The target is EthD, a bacterial ethyl tert-butyl ether degradation protein.

Target sequence: MVKIVFCLRRNPAMSTEEFQDYWRNRHASLVAERAASLGILRYVQSHRLQTAAFDYMADERGCHVPPYDGVAELWFGSEKVLTRTKAPPEAALEATRDLIADEARFIDLQNSPIFVAVEHEIL

Starting nanobody, numbered sequentially like the target: EVQLVESGGGLVQPGGSLRLSCAASGGPSFSKTLGWFRQAPGKEREFVAAINIGTGRAAYADSVKGRFTISADNSKNTAYLQMNSLKPEDTAVYYCAKIYLFGFIDWGQGTLVTVSS

Here is the predicted structure of the unmutated complex.
């Protein structure tokens, strides 16, 4: 099992609150409705907490890169699904088009890293 | 529906060169990535190289870095794979691929490349 990890920086035209609301209440529904056609088995949004009480974690470690506004995670059955799968059925193409268009509305795509990962459960 | 027209395969001696081409027509305009996979007898199909034909950004498998160069002509919706310093282990059927988000791939018919003395 593998996952896509999408590290989001918000569209700079949006406030943090607008970004979080759009992502959770508008974009999430689009993903959920289209998950089956794209082979997405699980979808999780991690929204960054903006509380100053957590700032020490980065400062104590010397982490100077600005944090992302959130992380989206999407699970797929295997790496094979992401590299050597079948031609896209029309539903998958339409779902892809819809998600790409919607992502551009609230994500600063040029500054948002995306990668594929495998999990190792340590605990 | 996408159509992928590939050409350029053949027989070449070790150390030789070949150039593959893949012209794509149809398919969604948001999908700009063309590339090649290859399949040797008895092995799984493996990634070789890909290029975003709009931006020119390319990616290569480690086994071909420095020997293969992928390029694009956006006006012709075409990708080219220049294969230099060919080795017997490069012998495979090379499949042009249109690569989509979420791992979907449209495949070409394949072209045989044989590297043999």
């Amino acid at each position: 099992m593998v996952k896509i990890v999408f590290c989001l920086r918000r569209n700079p035209a949006m406030s943090t609150e607008e970004f979080q609301d759009y992502w959770r209440n508008r974009h999430a529904s689009l993903v959920a409705e289209r998950a089956a056609s794209l082979g997405i088995l699980r979808y999780v949004q991690s929204h960054r907490l903006q509380t100053a009480a957590f700032d020490y974690m980065a400062d104590e470690r010397g982490c100077h890169v600005p944090p992302y506004d959130g992380v989206a995670e999407l699970w797929f059955g295997s790496e094979k699904v992401l590299t050597r799968t079948k031609a896209p059925p029309e539903a998958a193409l339409e779902a892809t088009r819809d998600l790409i268009a919607d992502e551009a509305r609230f994500i600063d795509l040029q500054n948002s890293p995306i990668f594929v990962a495998v999990e190792h459960e340590i605990l | 529906e996408v159509q992928l027209v590939e050409s350029g395969g053949g027989l070449v001696q070790p150390g030789g060169s070949l150039r593959l081409s893949c012209a794509a027509s149809g398919g969604p305009s948001f999908s700009k990535t063309l590339g090649w996979f290859r399949q040797a007898p008895g092995k799984e199909r493996e990634f070789v190289a890909a290029i975003n034909i709009g931006t020119g950004r390319a990616a290569y498998a480690d086994s071909v870095k420095g020997r293969f160069t992928i390029s694009a002509d956006n006006s012709k919706n075409t990708a080219y794979l220049q294969m230099n310093s060919l080795k017997p282990e490069d012998t495979a059927v090379y499949y042009c691929a249109k690569i989509y988000l979420f791992g979907f791939i449209d495949w070409g018919q394949g072209t045989l490349v044989t590297v043999s003395s």

All structures here are computed, and the effect of each change is inferred from a predicted interface rather than measured.

## Variant 1: F104L

What does F104L do in the binder's CDR3 loop?

Prediction: The variant comes out far behind. F104 rests against the target's P88, P89 and A92, and with leucine there is no reliable model of the complex. Aromatic rings stack well on prolines, a contact this particular baseline may depend on.

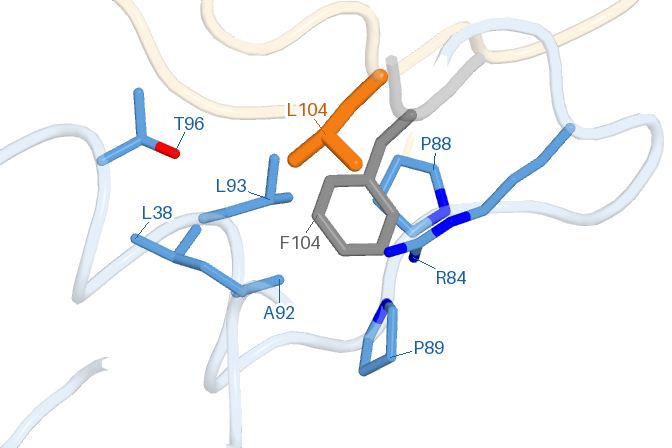
F104L near target P88, P89 and A92, with the old side chain in gray, the new one in orange and target residues in blue. Each close-up shows one of several predicted models, with close polar atoms joined by dashes; the text follows the consensus of the predictions, so the two can differ.

## Variant 2: P28Y

How does P28Y fare in CDR1?

Prediction: It is expected to reduce affinity sharply. P28 only grazes target L93, and the tyrosine variant cannot be placed with confidence. So light a contact doesn't explain so large a drop.

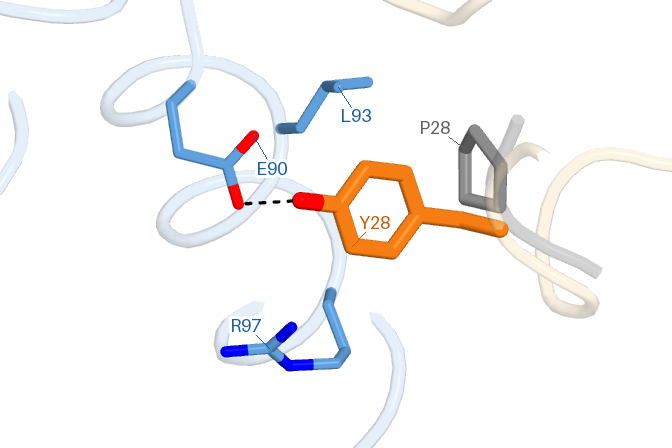
P28Y beside target E90, L93 and R97.

## Variant 3: G103F

What happens when G103F adds a ring to CDR3?

Prediction: It falls far behind the baseline. G103 brushes the target from V81 to R84, while the variant has no dependable binding position. The loop, as it stands, may be unable to accommodate the ring.

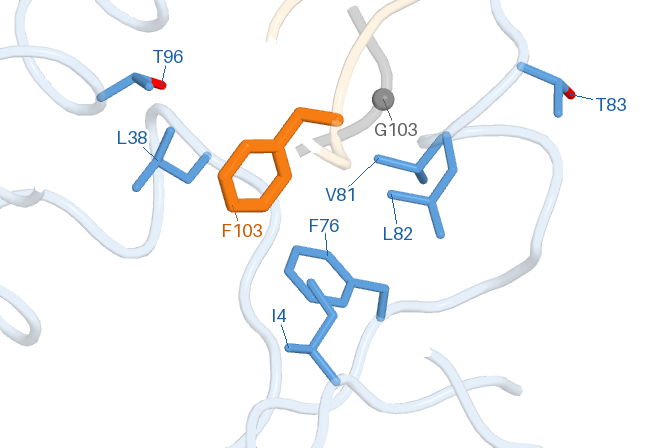
G103F with target I4, F76, V81 and L82.

## Variant 4: F102L and D106S

What is the combined effect of F102L and D106S?

Prediction: Expected affinity drops steeply, and the model of the complex becomes uncertain. In the baseline, F102 sits among the target's hydrophobic I4, L38 and F76, while D106 just reaches A87 and P88. The pair removes both a ring and a charge, and their effects can't be separated.

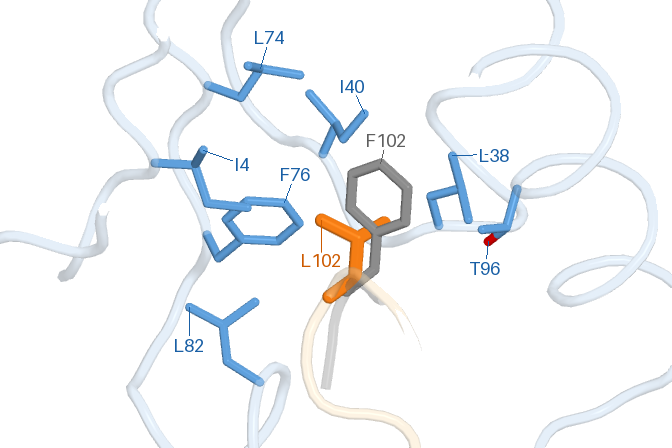
F102L near target I4, L38 and F76.

## Variant 5: F102V

And F102V on its own?

Prediction: This comes out far behind too, with no trustworthy placement. Valine is hydrophobic but short, and probably cannot span target I4, L38 and F76 as the ring does.

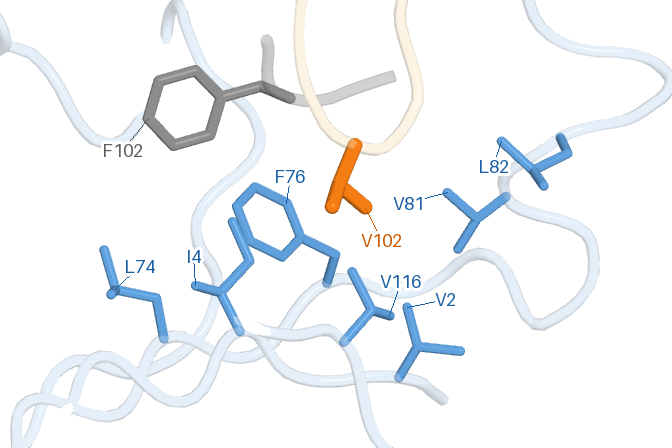
F102V with target I4, L74 and F76.

## Variant 6: G103S

How does a small polar side chain fare, with G103S?

Prediction: A large loss of affinity is expected. Glycine's light touch on target V81 to R84 gives way to an unresolved interface. Even serine restricts the backbone more than glycine does, which may matter in this version of the loop.

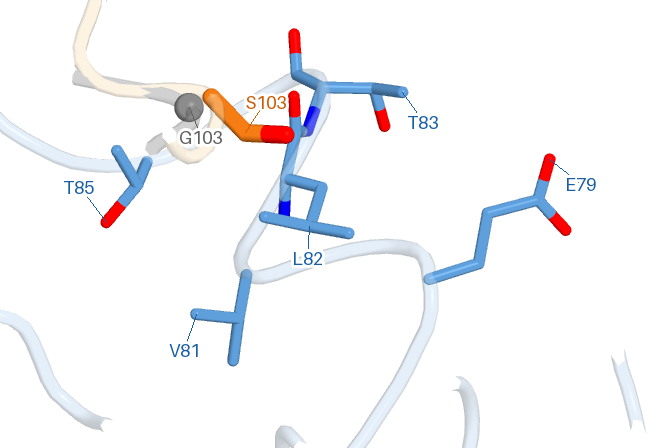
G103S laid onto the earlier design's pose, near target V81, L82 and T83.

## Variant 7: F30G

What follows when F30G removes a CDR1 side chain?

Prediction: The variant trails by a wide margin and cannot be positioned reliably. F30 lies against T96, R97 and I100 on a target helix. Glycine offers nothing to cover that surface and may also loosen the loop.

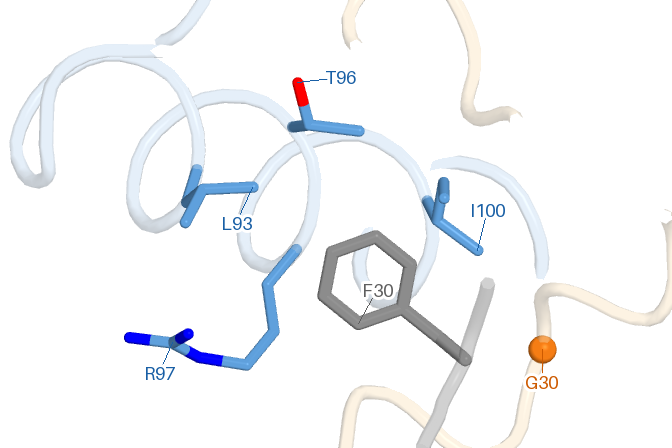
F30G beside target T96, R97 and I100.

## Variant 8: F104V and I105R

What do F104V and I105R do together?

Prediction: They are expected to reduce affinity greatly, leaving no convincing complex. F104 covers target P88, P89 and A92, and I105 forms backbone hydrogen bonds with K86 and A87. Valine offers less surface, and arginine brings positive charge near the target's K86, so either could be responsible.

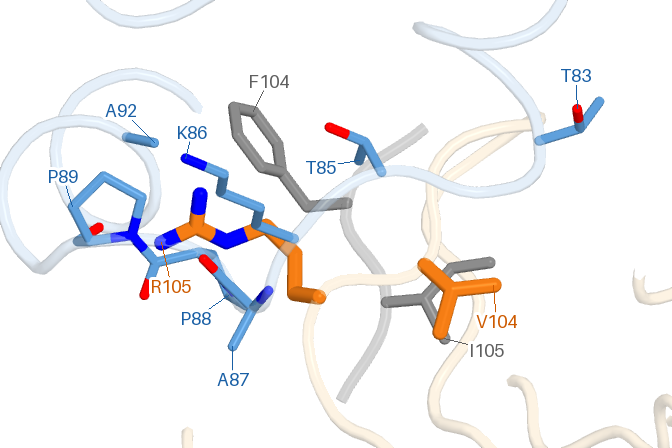
F104V and I105R laid onto the earlier design's pose, along target K86 to P89.

## Variant 9: G103V

Where does G103V land?

Prediction: Far behind, with its position on the target in doubt. Valine branches right next to the backbone, which may not suit the shape glycine adopts beside target V81 to R84.

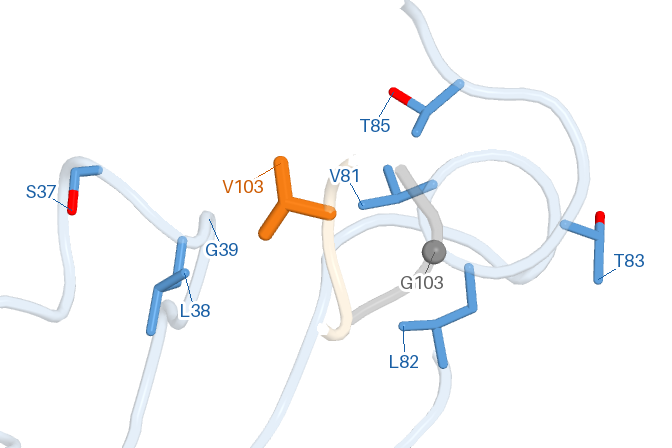
G103V laid onto the earlier design's pose, near target V81, L82 and T83.

## Variant 10: D106W

What does D106W do at the end of CDR3?

Prediction: Modelled affinity falls sharply. D106 makes only glancing contact with target A87 and P88, and the tryptophan variant yields no reliable complex. The contacts don't reveal whether added bulk or lost charge is the cause.

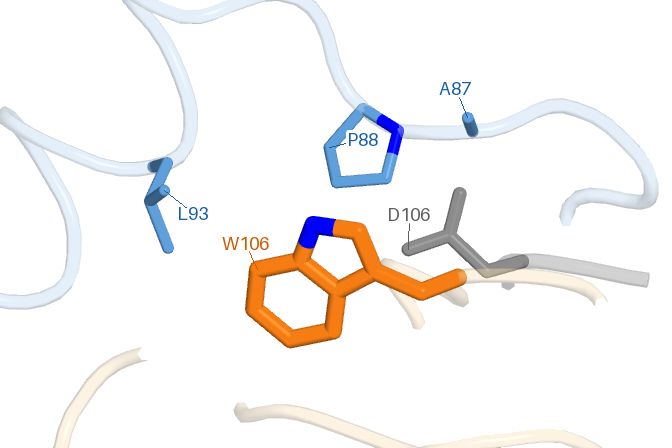
D106W beside target A87, P88 and L93.

## Variant 11: G103K

How does a positive charge fare, with G103K?

Prediction: It comes out far behind, again without a credible placement. Glycine lies near the target's hydrophobic V81 and L82 and its positive R84, plausibly an awkward setting for lysine.

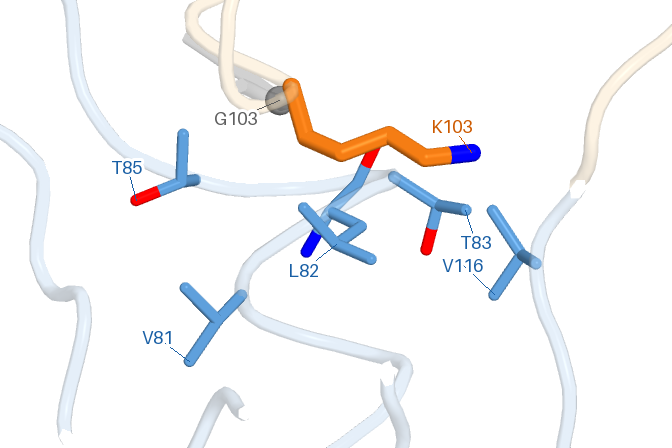
G103K laid onto the earlier design's pose, near target V81, L82 and T85.

## Variant 12: G103I

What about the hydrophobic G103I?

Prediction: Much lower affinity is expected, and the interface is uncertain. Isoleucine could in principle suit target V81 and L82, which glycine merely skims. Yet small, large, polar and nonpolar replacements have all lost ground here, suggesting a constraint from the baseline's loop shape.

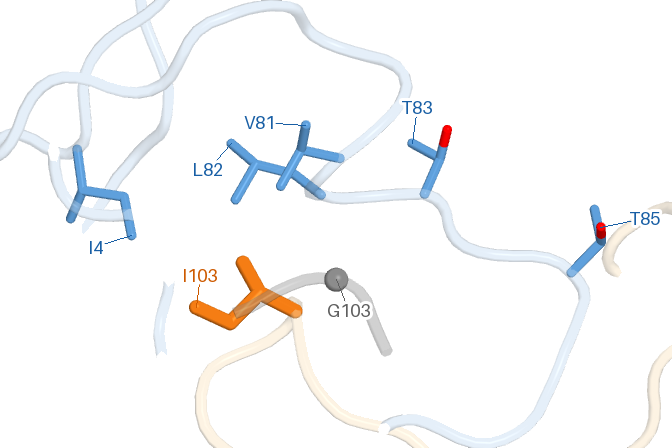
G103I with target I4, V81 and L82.

## Variant 13: L101P

What happens when L101P places a proline in CDR3?

Prediction: The variant comes out ahead and becomes the baseline. Proline keeps leucine's contacts with target T96 and I100. Nearby, the binder's F102 picks up T96 and its F30 loses I100. Since position 101 keeps the same partners, the benefit may come from proline holding the backbone in a useful shape.

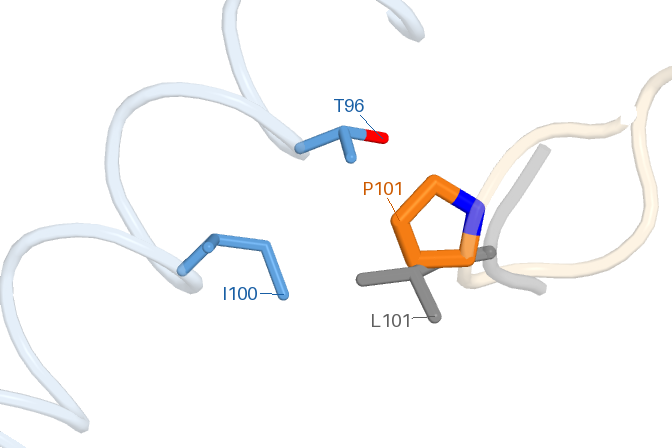
L101P against target T96 and I100.

## Variant 14: Y100I and I105Q

With P101 in place, what do Y100I and I105Q do?

Prediction: The pair is expected to reduce affinity substantially, and no dependable complex emerges. Y100 bridges target P88 and L93, while I105 bonds through its backbone to K86 and A87. Isoleucine may lack the ring's reach, but glutamine could also disturb the loop, and neither is tested alone.

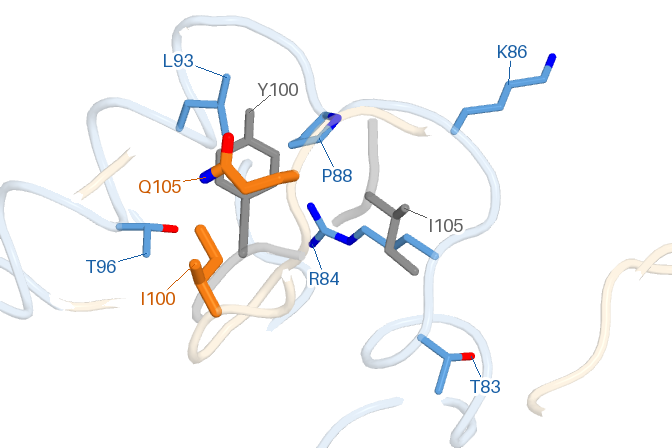
Y100I and I105Q near target K86, P88 and L93.

## Variant 15: P28Y

How does P28Y fare on the P101 baseline?

Prediction: It comes out about level, so the baseline keeps P28. Proline here rests on target L93. Tyrosine retains that contact, adds R97, and both touches and hydrogen-bonds to E90. Elsewhere, the binder's W107 settles against target R84 and bonds to its backbone, while I105 loses its backbone bond to A87.

The added contacts bring no clear predicted gain. Still, a change that was very costly in the starting design is now tolerated, perhaps because P101 steadies the interface.

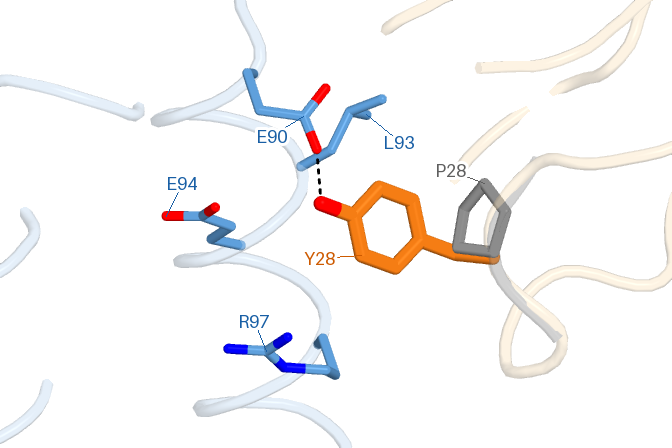
P28Y with target E90, L93 and R97.

## Variant 16: F102Y and G103F

What do F102Y and G103F do side by side?

Prediction: Together they are expected to enhance affinity greatly, and both join the baseline. F102 had been touching target L38, T96 and L99. Y102 contacts I4, L38, F76 and T96, and hydrogen-bonds to the target's E103. Tyrosine suits such a site, offering a ring to hydrophobic neighbours and a hydroxyl to the acid.

G103 had a backbone hydrogen bond with target R84. F103 bonds through its backbone to T85 instead, and sets its ring among I4, F76, V81 and V116, a nonpolar cluster formed largely by the target's strands. The binder's framework F37 also meets target L82.

G103F alone fell far behind in the starting design, so P101, Y102 or both may let the loop present this ring. Neither new change can claim the gain alone.

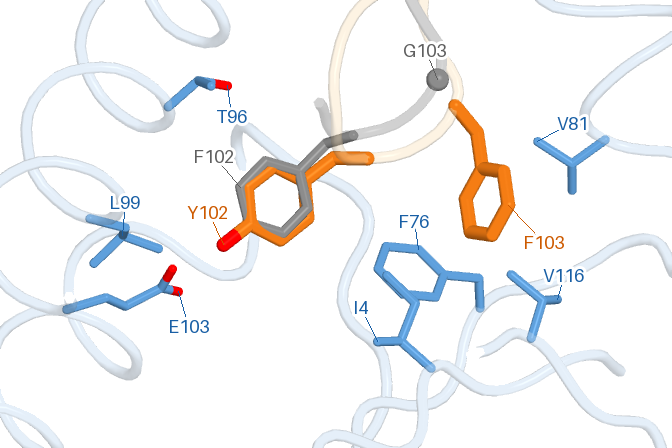
F102Y and G103F among target I4, F76, V81, E103 and V116.

## Variant 17: F104L

What does F104L do beside P101, Y102 and F103?

Prediction: It comes out ahead and is carried forward. F104 had been contacting target L38, P88, P89 and A92, of which leucine keeps only P88 and A92. In the binder's framework, R45 gains target T85 and W107 gains R84, while F37 loses L82.

The same change was very costly at the start. One reading is that, with Y102 and F103 anchoring the loop, this ring is dispensable and a smaller side chain lets the framework settle against the target.

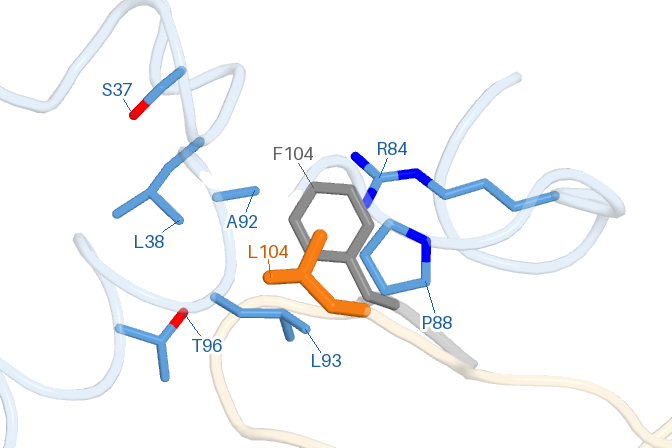
F104L near target L38, P88 and A92.

## What this target wants

The best design carries L101P, F102Y, G103F and F104L. It comes out far ahead of the start, with a confidently predicted interface.

Final sequence: EVQLVESGGGLVQPGGSLRLSCAASGGPSFSKTLGWFRQAPGKEREFVAAINIGTGRAAYADSVKGRFTISADNSKNTAYLQMNSLKPEDTAVYYCAKIYPYFLIDWGQGTLVTVSS

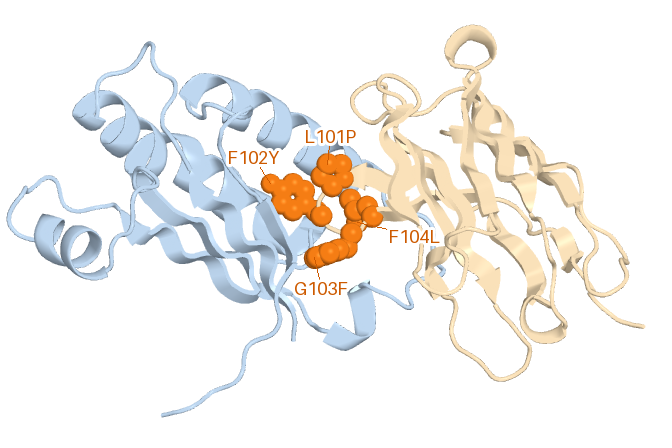
The final complex, with the target in pale blue, the binder in pale orange and side chains that differ from the start as orange spheres.

The predictions favor an aromatic pair at the centre of CDR3. Binder Y102 covers target I4, L38, T96 and L99 and hydrogen-bonds to E103. F103 fills the space by target I4, F76, V81 and V116, with its backbone now bonded to R84. On either side, they favor proline at 101, against target T96 and I100, and leucine at 104, against P88 and A92.

Around this core, they favor keeping the binder's rings at F30, on target T96 and R97, and Y100, on P88 and L93, though Y100 was only changed as part of a pair. Framework residues E44, R45 and W107 add contacts along target T83 to T85.

The predictions argue against stripping the side chain from binder position 30, shrinking 102 to a small aliphatic residue, or putting tryptophan at 106. Tyrosine at 28 offers no predicted advantage. They also disfavor replacing G103 or F104 alone in the starting loop: F103 and L104 appear in improved designs only alongside P101 and Y102, so a change that falls behind in one setting can be worth revisiting once its neighbours differ.